# Shaping a nanobody against a HicB antitoxin

The target is a bacterial HicB family antitoxin from a type II toxin-antitoxin system, and the binder is a nanobody of 113 residues.

Target sequence: MTTKSRPKSLRLTAEVWKEGSMYTAYCRELDLASCGRTIEEAWNNLREVFQIFLKETSQKGTLKELLAEAGLMDQGDRIGRPEHFIGHLELPLPS

Starting design: QVQLVESGGGLVQPGRSLRLSCAASGYSISFLAMAWYRQAPGKQRELVASIFGNGNTNYADSVKGRFTISRDNGKNTVYLQMNSLKPEDTAVYYCNVRFHDYWGQGTQVTVSS

In silico complex, binder last:
Amino acid sequence: MTTKSRPKSLRLTAEVWKEGSMYTAYCRELDLASCGRTIEEAWNNLREVFQIFLKETSQKGTLKELLAEAGLMDQGDRIGRPEHFIGHLELPLPS
Amino acid sequence: QVQLVESGGGLVQPGRSLRLSCAASGYSISFLAMAWYRQAPGKQRELVASIFGNGNTNYADSVKGRFTISRDNGKNTVYLQMNSLKPEDTAVYYCNVRFHDYWGQGTQVTVSS
């Protein structure tokens, strides 16, 4: 008996910025966030939010539907947003 | 359809306390970053406090130690406990789902002698 290949991971994007004395970490795909006193702390706290989200939505049987609604698709070894490119544009300000 | 309804505002003397509530309906806020903002007349709207899906919080320096944000996921409600109120806390207070342009109508807090 062999199970079909299943995605082994969920790929998400996160951005982190400073707000006052704290850093905020945010994932746009799932609209989840957290904060921390350092970039690393904010990042790890966001990971904790993901873990809570995955556990509770899996237990409720809603996880697959929520991921699909967020545009996260099976891409072989992972579930993620297809053809997703992130970059920065730098434009001069008008005088 | 998501609706946010703030309540608990009023006129109070300096040094007193108020507790604001924000009841959400039409959508679960259990994992979402929620926030309270305030806006005084002629001022920009400012972030007062945030609460995140894992229970972490962040506060503006002007309210740290006096205000406490909390959440009751069973009631789909966010609270702002405001202690040791000062006249400069006078503003309309708004509940908001962070990173979204969705706001309640606001509740007035007035702190004066």

Residues are numbered sequentially along each chain, not by an antibody scheme. All structures and binding changes here are computed predictions, not measurements.

The starting design sits across the target's strands and an adjoining helix. In CDR1, Phe31 rests on the helical target residues Ile52, Phe53, Glu56 and Thr57, while Leu32 lies against target Asp31. In CDR2, Phe52 covers target Ala33, Ser34 and Cys35, with Asn54 and Asn56 forming hydrogen bonds nearby. In CDR3, Arg98 pairs with target Glu19, Phe99 lies on target Trp17, Thr24, Tyr26 and Ala33, and His100 hydrogen-bonds to target Asp31.

Every mutation is in the binder, and each mutant is made from and compared with the best design so far, the incumbent.

## Mutant 1

Might the mutant with serine in place of Phe52 be expected to bind more poorly?

Result: Yes, poorer binding is expected, and the starting design remains the incumbent. The CDR2 phenylalanine covers target Ala33, Ser34 and Cys35, whereas the mutant cannot be placed reliably on the target. Serine is probably too small and polar to cover this stretch of strand.

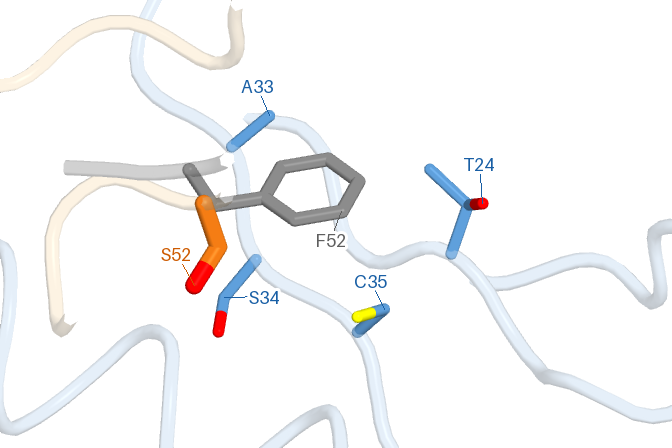
Serine in place of Phe52 near target Thr24, Ala33, Ser34 and Cys35, with the old side chain gray, the new one orange and target residues blue. In every panel, a dashed line is a polar contact in that particular model; the text goes by what most predictions agree on, which may be fewer bonds.

## Mutant 2

Do lysine in place of Leu32 and aspartate in place of Asn54 disrupt association?

Result: No, association is predicted to improve, and this becomes the incumbent. In CDR1, leucine merely rests against target Asp31, while lysine forms a salt bridge with it and hydrogen-bonds to the backbone of target Leu30 and Asp31. In CDR2, Asp54 keeps the asparagine's contacts with target Ser34 and Val49 but lets go of Glu48. The new charge pair is an attractive explanation, though neither mutation is tested alone.

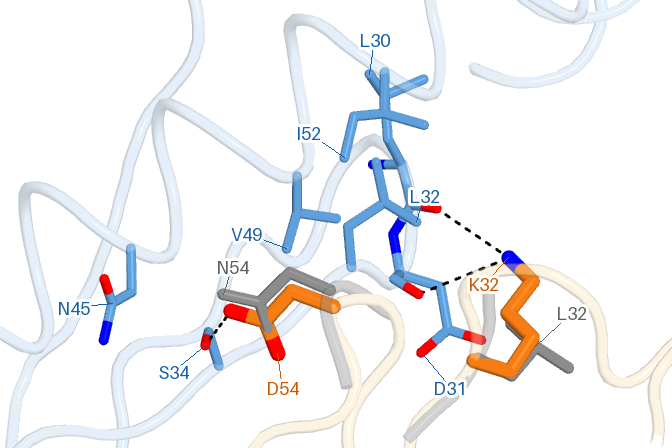
Lysine in place of Leu32 and aspartate in place of Asn54, near target Leu30, Asp31, Ser34 and Val49.

## Mutant 3

Is the mutant with leucine in place of Phe52 and methionine in place of Phe99 worth pursuing?

Result: No, it is predicted to bind far worse. In the incumbent, Phe52 covers target Thr24 and Ala33 through Cys35, and Phe99 meets target Trp17, Tyr26 and Ala33. Without these rings, no dependable binding position emerges. Greasy side chains alone may not replace flat aromatic faces, but the blame cannot be divided here.

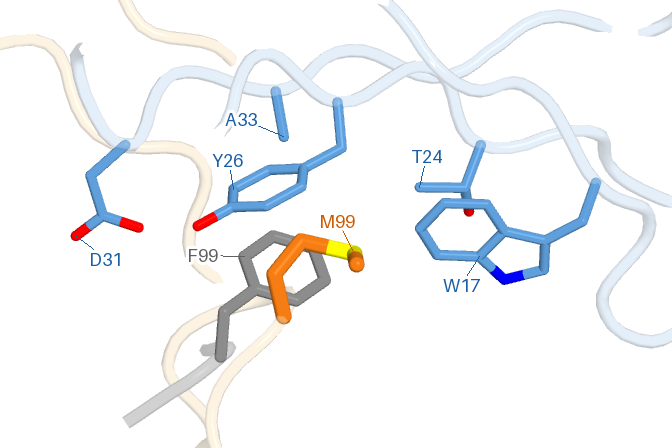
Methionine in place of Phe99, near target Trp17, Tyr26 and Ala33.

## Mutant 4

Do tyrosine in place of Phe52 and glycine in place of Asn56 leave affinity intact?

Result: No, predicted affinity drops. Tyrosine preserves the ring's packing and adds a hydrogen bond to target Thr24. Glycine, however, gives up the asparagine's hydrogen bond to target Ser34 and only grazes Cys35. Binder Asp54 also loses its bond to Ser34 and lies near the like-charged target Glu48, so the cost may come from disturbing this polar edge of CDR2.

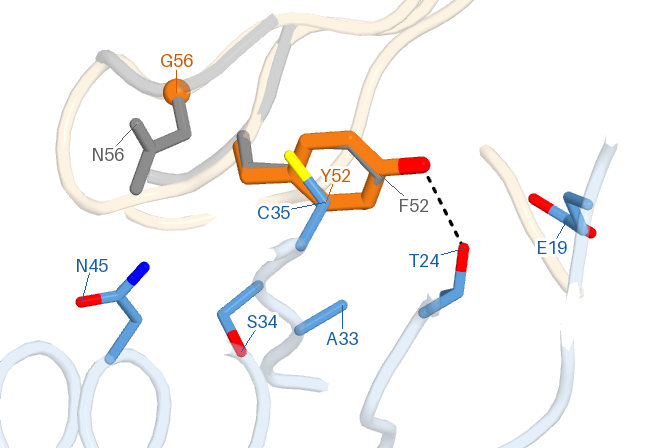
Tyrosine in place of Phe52 and glycine in place of Asn56, near target Thr24, Ser34 and Cys35.

## Mutant 5

Might methionine in place of Asn58 be expected to weaken binding?

Result: No, binding should be similar, and the incumbent stays. At this CDR2 position, asparagine hydrogen-bonds to the backbone of target Glu19 and touches Met22. Methionine loses the bond but reaches both Met22 and Cys35, apparently an even trade.

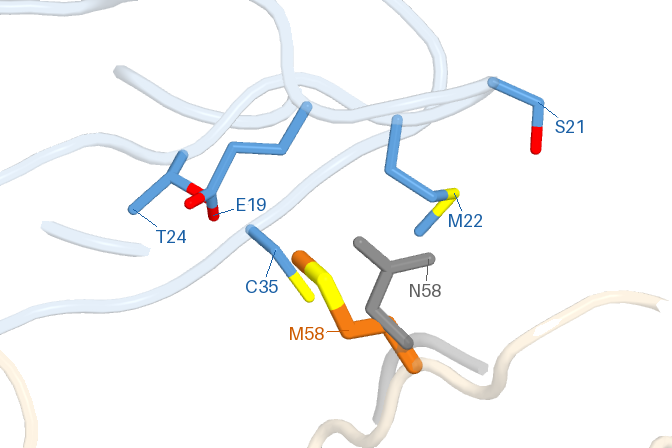
Methionine in place of Asn58, near target Glu19, Met22 and Cys35.

## Mutant 6

Does tryptophan in place of Asn58 disrupt association?

Result: Yes, association is predicted to suffer. Tryptophan keeps the contacts with target Glu19 and Met22, so these do not explain the loss. Its bulk may shift CDR2, since binder Asn56 moves from target Ser34 to Cys35. Binder Asp54 also nears target Glu48, but that happens with methionine too, at no evident cost.

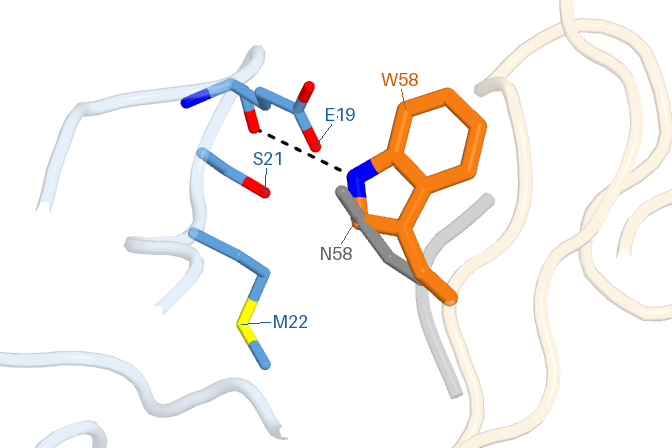
Tryptophan in place of Asn58, near target Glu19, Ser21 and Met22.

## Mutant 7

Is the mutant with histidine in place of Arg98 worth pursuing?

Result: No, much weaker binding is expected. The CDR3 arginine's salt bridge with target Glu19 gives way to a simple hydrogen bond. Histidine is shorter and mostly uncharged at neutral pH, which suggests that this glutamate needs a long, positive partner.

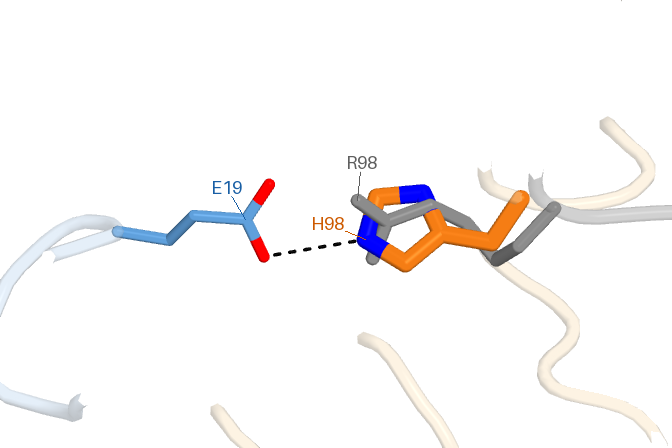
Histidine in place of Arg98, beside target Glu19.

## Mutant 8

Do tyrosine in place of Phe52 and asparagine in place of Asp54 leave affinity intact?

Result: Yes, predicted affinity is about the same, so the incumbent is kept. Tyrosine still covers target Ala33 through Cys35, though not Thr24. Asparagine holds target Ser34 and Val49 and regains its hydrogen bond to Glu48. Both conservative changes seem tolerable, at least together, hinting that the gain in mutant 2 owes more to Lys32.

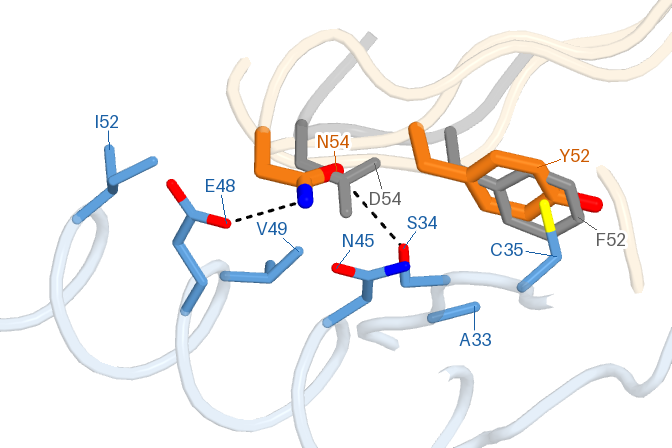
Tyrosine in place of Phe52 and asparagine in place of Asp54, near target Ala33, Ser34, Cys35 and Glu48.

## Mutant 9

Might the mutant with arginine in place of Ser30 be expected to bind more poorly?

Result: No, it should bind better, and it becomes the incumbent. The CDR1 serine has no lasting contact with the target, whereas arginine reaches Glu56 on the target helix and forms a salt bridge. Binder Phe31 also picks up target Leu32. The likely benefit is a new charge pair at a previously idle position.

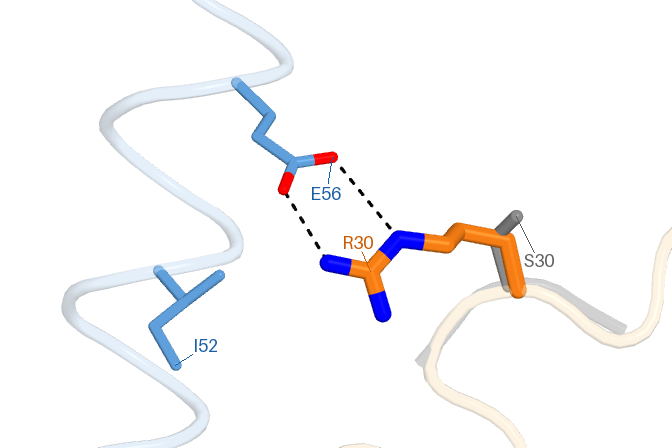
Arginine in place of Ser30, near target Ile52 and Glu56.

## Mutant 10

Does tyrosine in place of Gly53 disrupt association?

Result: No, predicted association is essentially unaffected, and the mutation is not kept. The CDR2 glycine just brushes target Ala33, while tyrosine lies against target Val49 and Ile52 and hydrogen-bonds to Glu56. Binder Phe31, however, loses target Leu32 and Ile52, and binder Tyr27 loses its bond to target Asp31. The gains and losses appear to cancel.

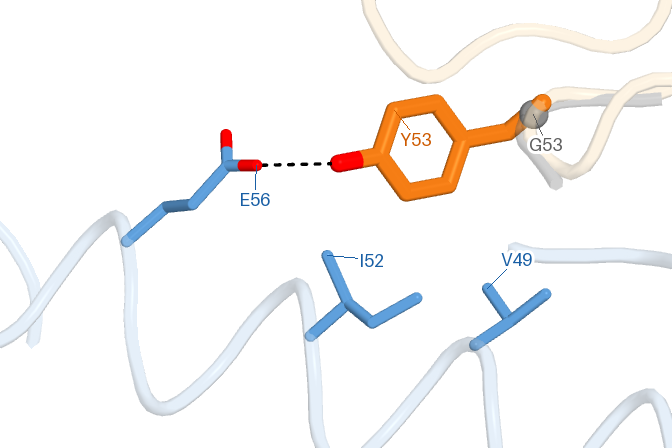
Tyrosine in place of Gly53, near target Val49, Ile52 and Glu56.

## Mutant 11

Is the mutant with histidine in place of Asn56 worth pursuing?

Result: Not for binding, which is predicted to stay much the same. Asparagine hydrogen-bonds to target Ser34, while histidine leans on and bonds to target Asn45 in the helix. One polar contact seems to serve as well as the other, and Asn56 stays.

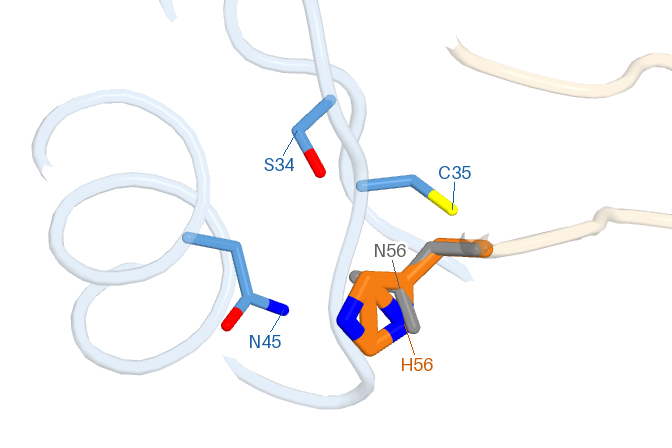
Histidine in place of Asn56, near target Ser34, Cys35 and Asn45.

## Mutant 12

Do phenylalanine in place of Ala33 and serine in place of Phe52 leave affinity intact?

Result: No, predicted affinity falls sharply. The binder's Ala33, in CDR1, only skims the target's Ala33, while Phe52 covers that strand. The mutant finds no convincing position on the target. A ring added at 33 does not appear to make up for the one removed at 52, and its own effect is unknown.

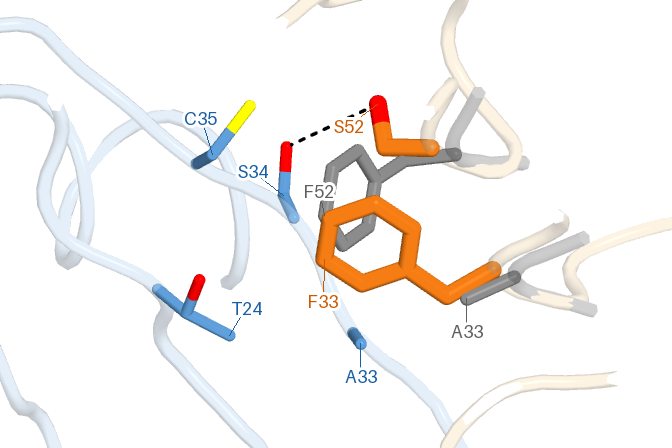
Phenylalanine in place of binder Ala33 and serine in place of Phe52, near target Thr24, Ala33, Ser34 and Cys35.

## Mutant 13

Might leucine in place of Phe52 be expected to weaken binding?

Result: Yes, far poorer binding is expected. Phenylalanine spans target Thr24 and Ala33 through Cys35, but with leucine the complex cannot be modelled with confidence. This isolates one mutation from mutant 3 and suggests that hydrophobicity is not enough: the strands seem to need a broad, flat ring.

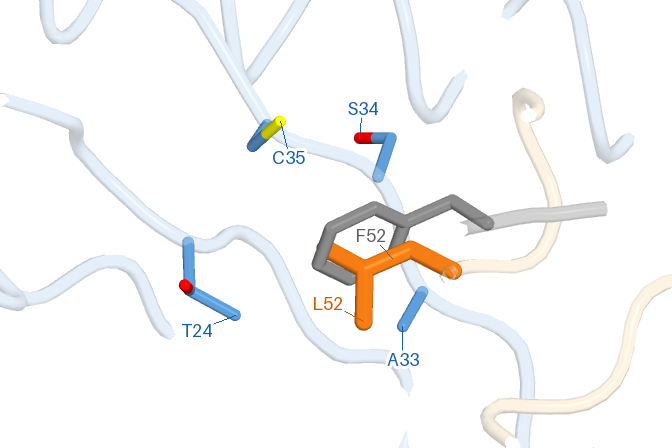
Leucine in place of Phe52, near target Thr24, Ala33, Ser34 and Cys35.

## Mutant 14

Do arginine in place of Gly53 and serine in place of Asn56 disrupt association?

Result: Yes, severe disruption is predicted. Gly53 sits lightly by target Ala33 and Asn56 bonds to target Ser34, but the mutant has no reliable arrangement to compare. Since tyrosine is tolerated at 53, size alone is an unlikely cause. A charge near the hydrophobic helix face, a shorter reach at 56, or both could be responsible.

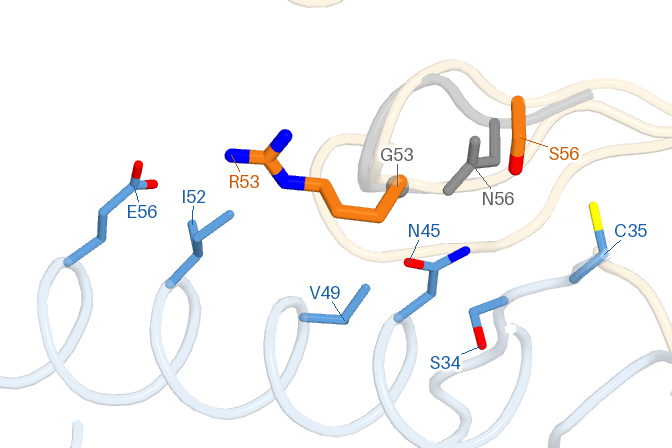
Arginine in place of Gly53 and serine in place of Asn56, near target Ser34, Val49 and Ile52.

## Mutant 15

Is the mutant with serine in place of Thr57 and leucine in place of Phe99 worth pursuing?

Result: No, it should bind far worse. At 57 in CDR2, either side chain only grazes target Met22 and Cys35. Leucine at 99 still meets target Trp17 and Tyr26 but loses Ala33. Losing a ring beside those target aromatics is the likelier cause, although the mutations are not separated.

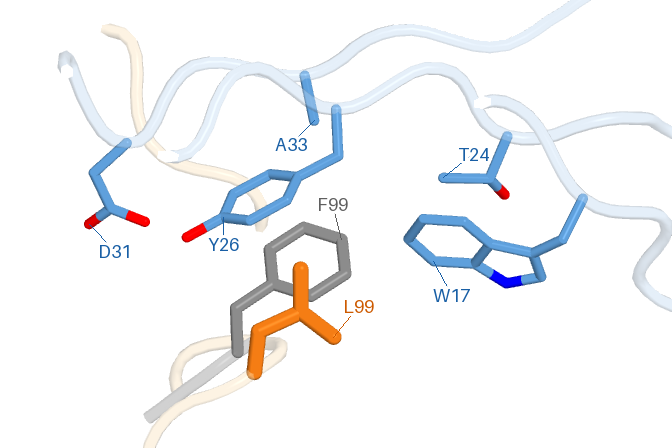
Leucine in place of Phe99, near target Trp17, Tyr26 and Ala33.

## Mutant 16

Do tyrosine in place of Asp54 and tyrosine in place of His100 leave affinity intact?

Result: No, predicted affinity drops steeply. Asp54 hydrogen-bonds to target Ser34 beside Val49, and His100 in CDR3 bonds to target Asp31. The mutant's placement is too uncertain to reveal new contacts. Either tyrosine may be too bulky for these polar sites.

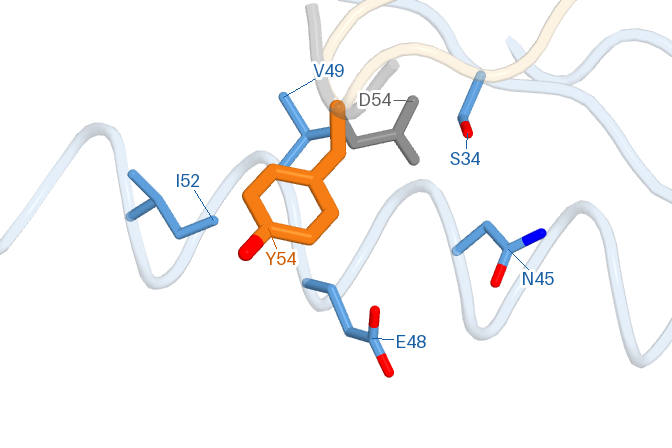
Tyrosine in place of Asp54, near target Ser34, Glu48 and Val49.

## Mutant 17

Might serine in place of Phe52 be expected to weaken binding in the present incumbent?

Result: Yes, much poorer binding is expected. As in mutant 1, removing the ring from target Ala33 through Cys35 leaves no trustworthy complex. The salt bridges gained through binder Arg30 and Lys32 seem unable to compensate for this packing.

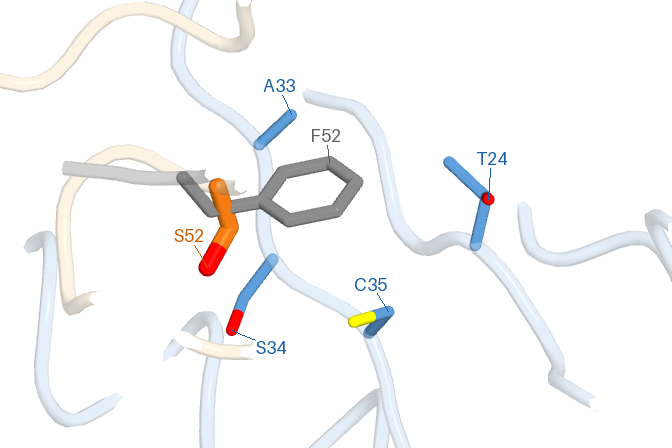
Serine in place of Phe52, near target Thr24, Ala33, Ser34 and Cys35.

## Mutant 18

Does proline in place of Gly53 disrupt association?

Result: No, association is predicted to strengthen, making this the incumbent. Where glycine just brushes target Ala33, proline nestles against Val49 on the target helix. Unlike tyrosine, it leaves the contacts of binder Phe31 in place, and it may also stiffen CDR2. These benefits apparently outweigh the loss of hydrogen bonds from binder Tyr27 to target Asp31 and from binder Lys32 to that residue's backbone.

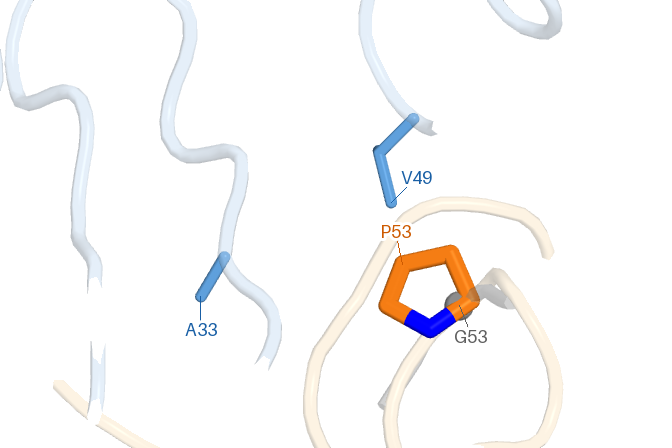
Proline in place of Gly53, near target Ala33 and Val49.

## Mutant 19

Is the mutant with glycine in place of Phe31 and asparagine in place of Asp54 worth pursuing?

Result: No, it is predicted to bind far worse. Phe31 presses on target Leu32, Ile52, Phe53 and Glu56, whereas glycine scarcely reaches target Asp31 and Leu32. Binder Arg30 also loses its salt bridge with target Glu56. Asparagine keeps target Ser34 and Val49 and adds Glu48, as it does in mutant 8 without evident harm, so the missing ring is the probable cause.

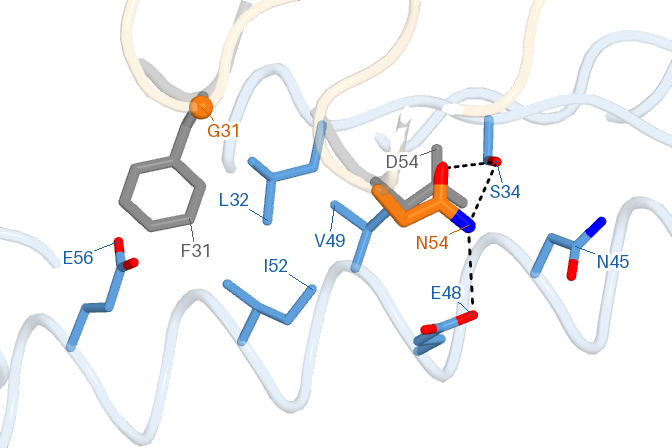
Glycine in place of Phe31 and asparagine in place of Asp54, near target Leu32, Ser34, Ile52 and Glu56.

## What the target wants

The best design overall is mutant 18, which carries Arg30, Lys32, Pro53 and Asp54. It is predicted to bind far better than the start, with a confidently modelled interface.

Final design: QVQLVESGGGLVQPGRSLRLSCAASGYSIRFKAMAWYRQAPGKQRELVASIFPDGNTNYADSVKGRFTISRDNGKNTVYLQMNSLKPEDTAVYYCNVRFHDYWGQGTQVTVSS

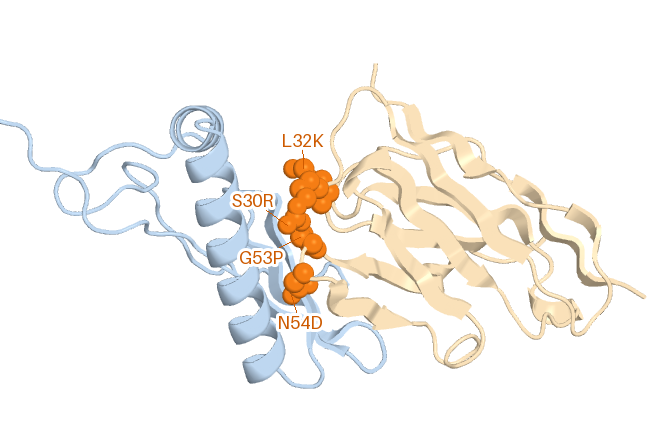
The whole final complex, with the target pale blue, the binder pale orange and side chains that differ from the start as orange spheres.

The predictions favor aromatic anchors: binder Phe31 between the target's helix and strand, Phe52 across target Ala33 through Cys35, and Phe99 beside target Trp17 and Tyr26. The evidence is clearest at 52, where tyrosine can be tolerated but leucine and serine are not. Positions 31 and 99 are changed only alongside others.

Around these rings, the predictions favor long, positive side chains facing the target's acids: Arg30 with Glu56, Lys32 with Asp31 and Arg98 with Glu19. Binder His100 adds a hydrogen bond to target Asp31. In CDR2, they favor compact proline at 53 against target Val49, aspartate or asparagine at 54 by target Ser34, and asparagine or histidine at 56. Position 58 accepts asparagine or methionine.

The changes they disfavor are removing the anchoring rings, giving up the charge at 98, putting tryptophan at 58 and, less certainly, shrinking 56 or placing tyrosine at 54 and 100. Extra contacts seem to help only when they do not displace equally useful ones.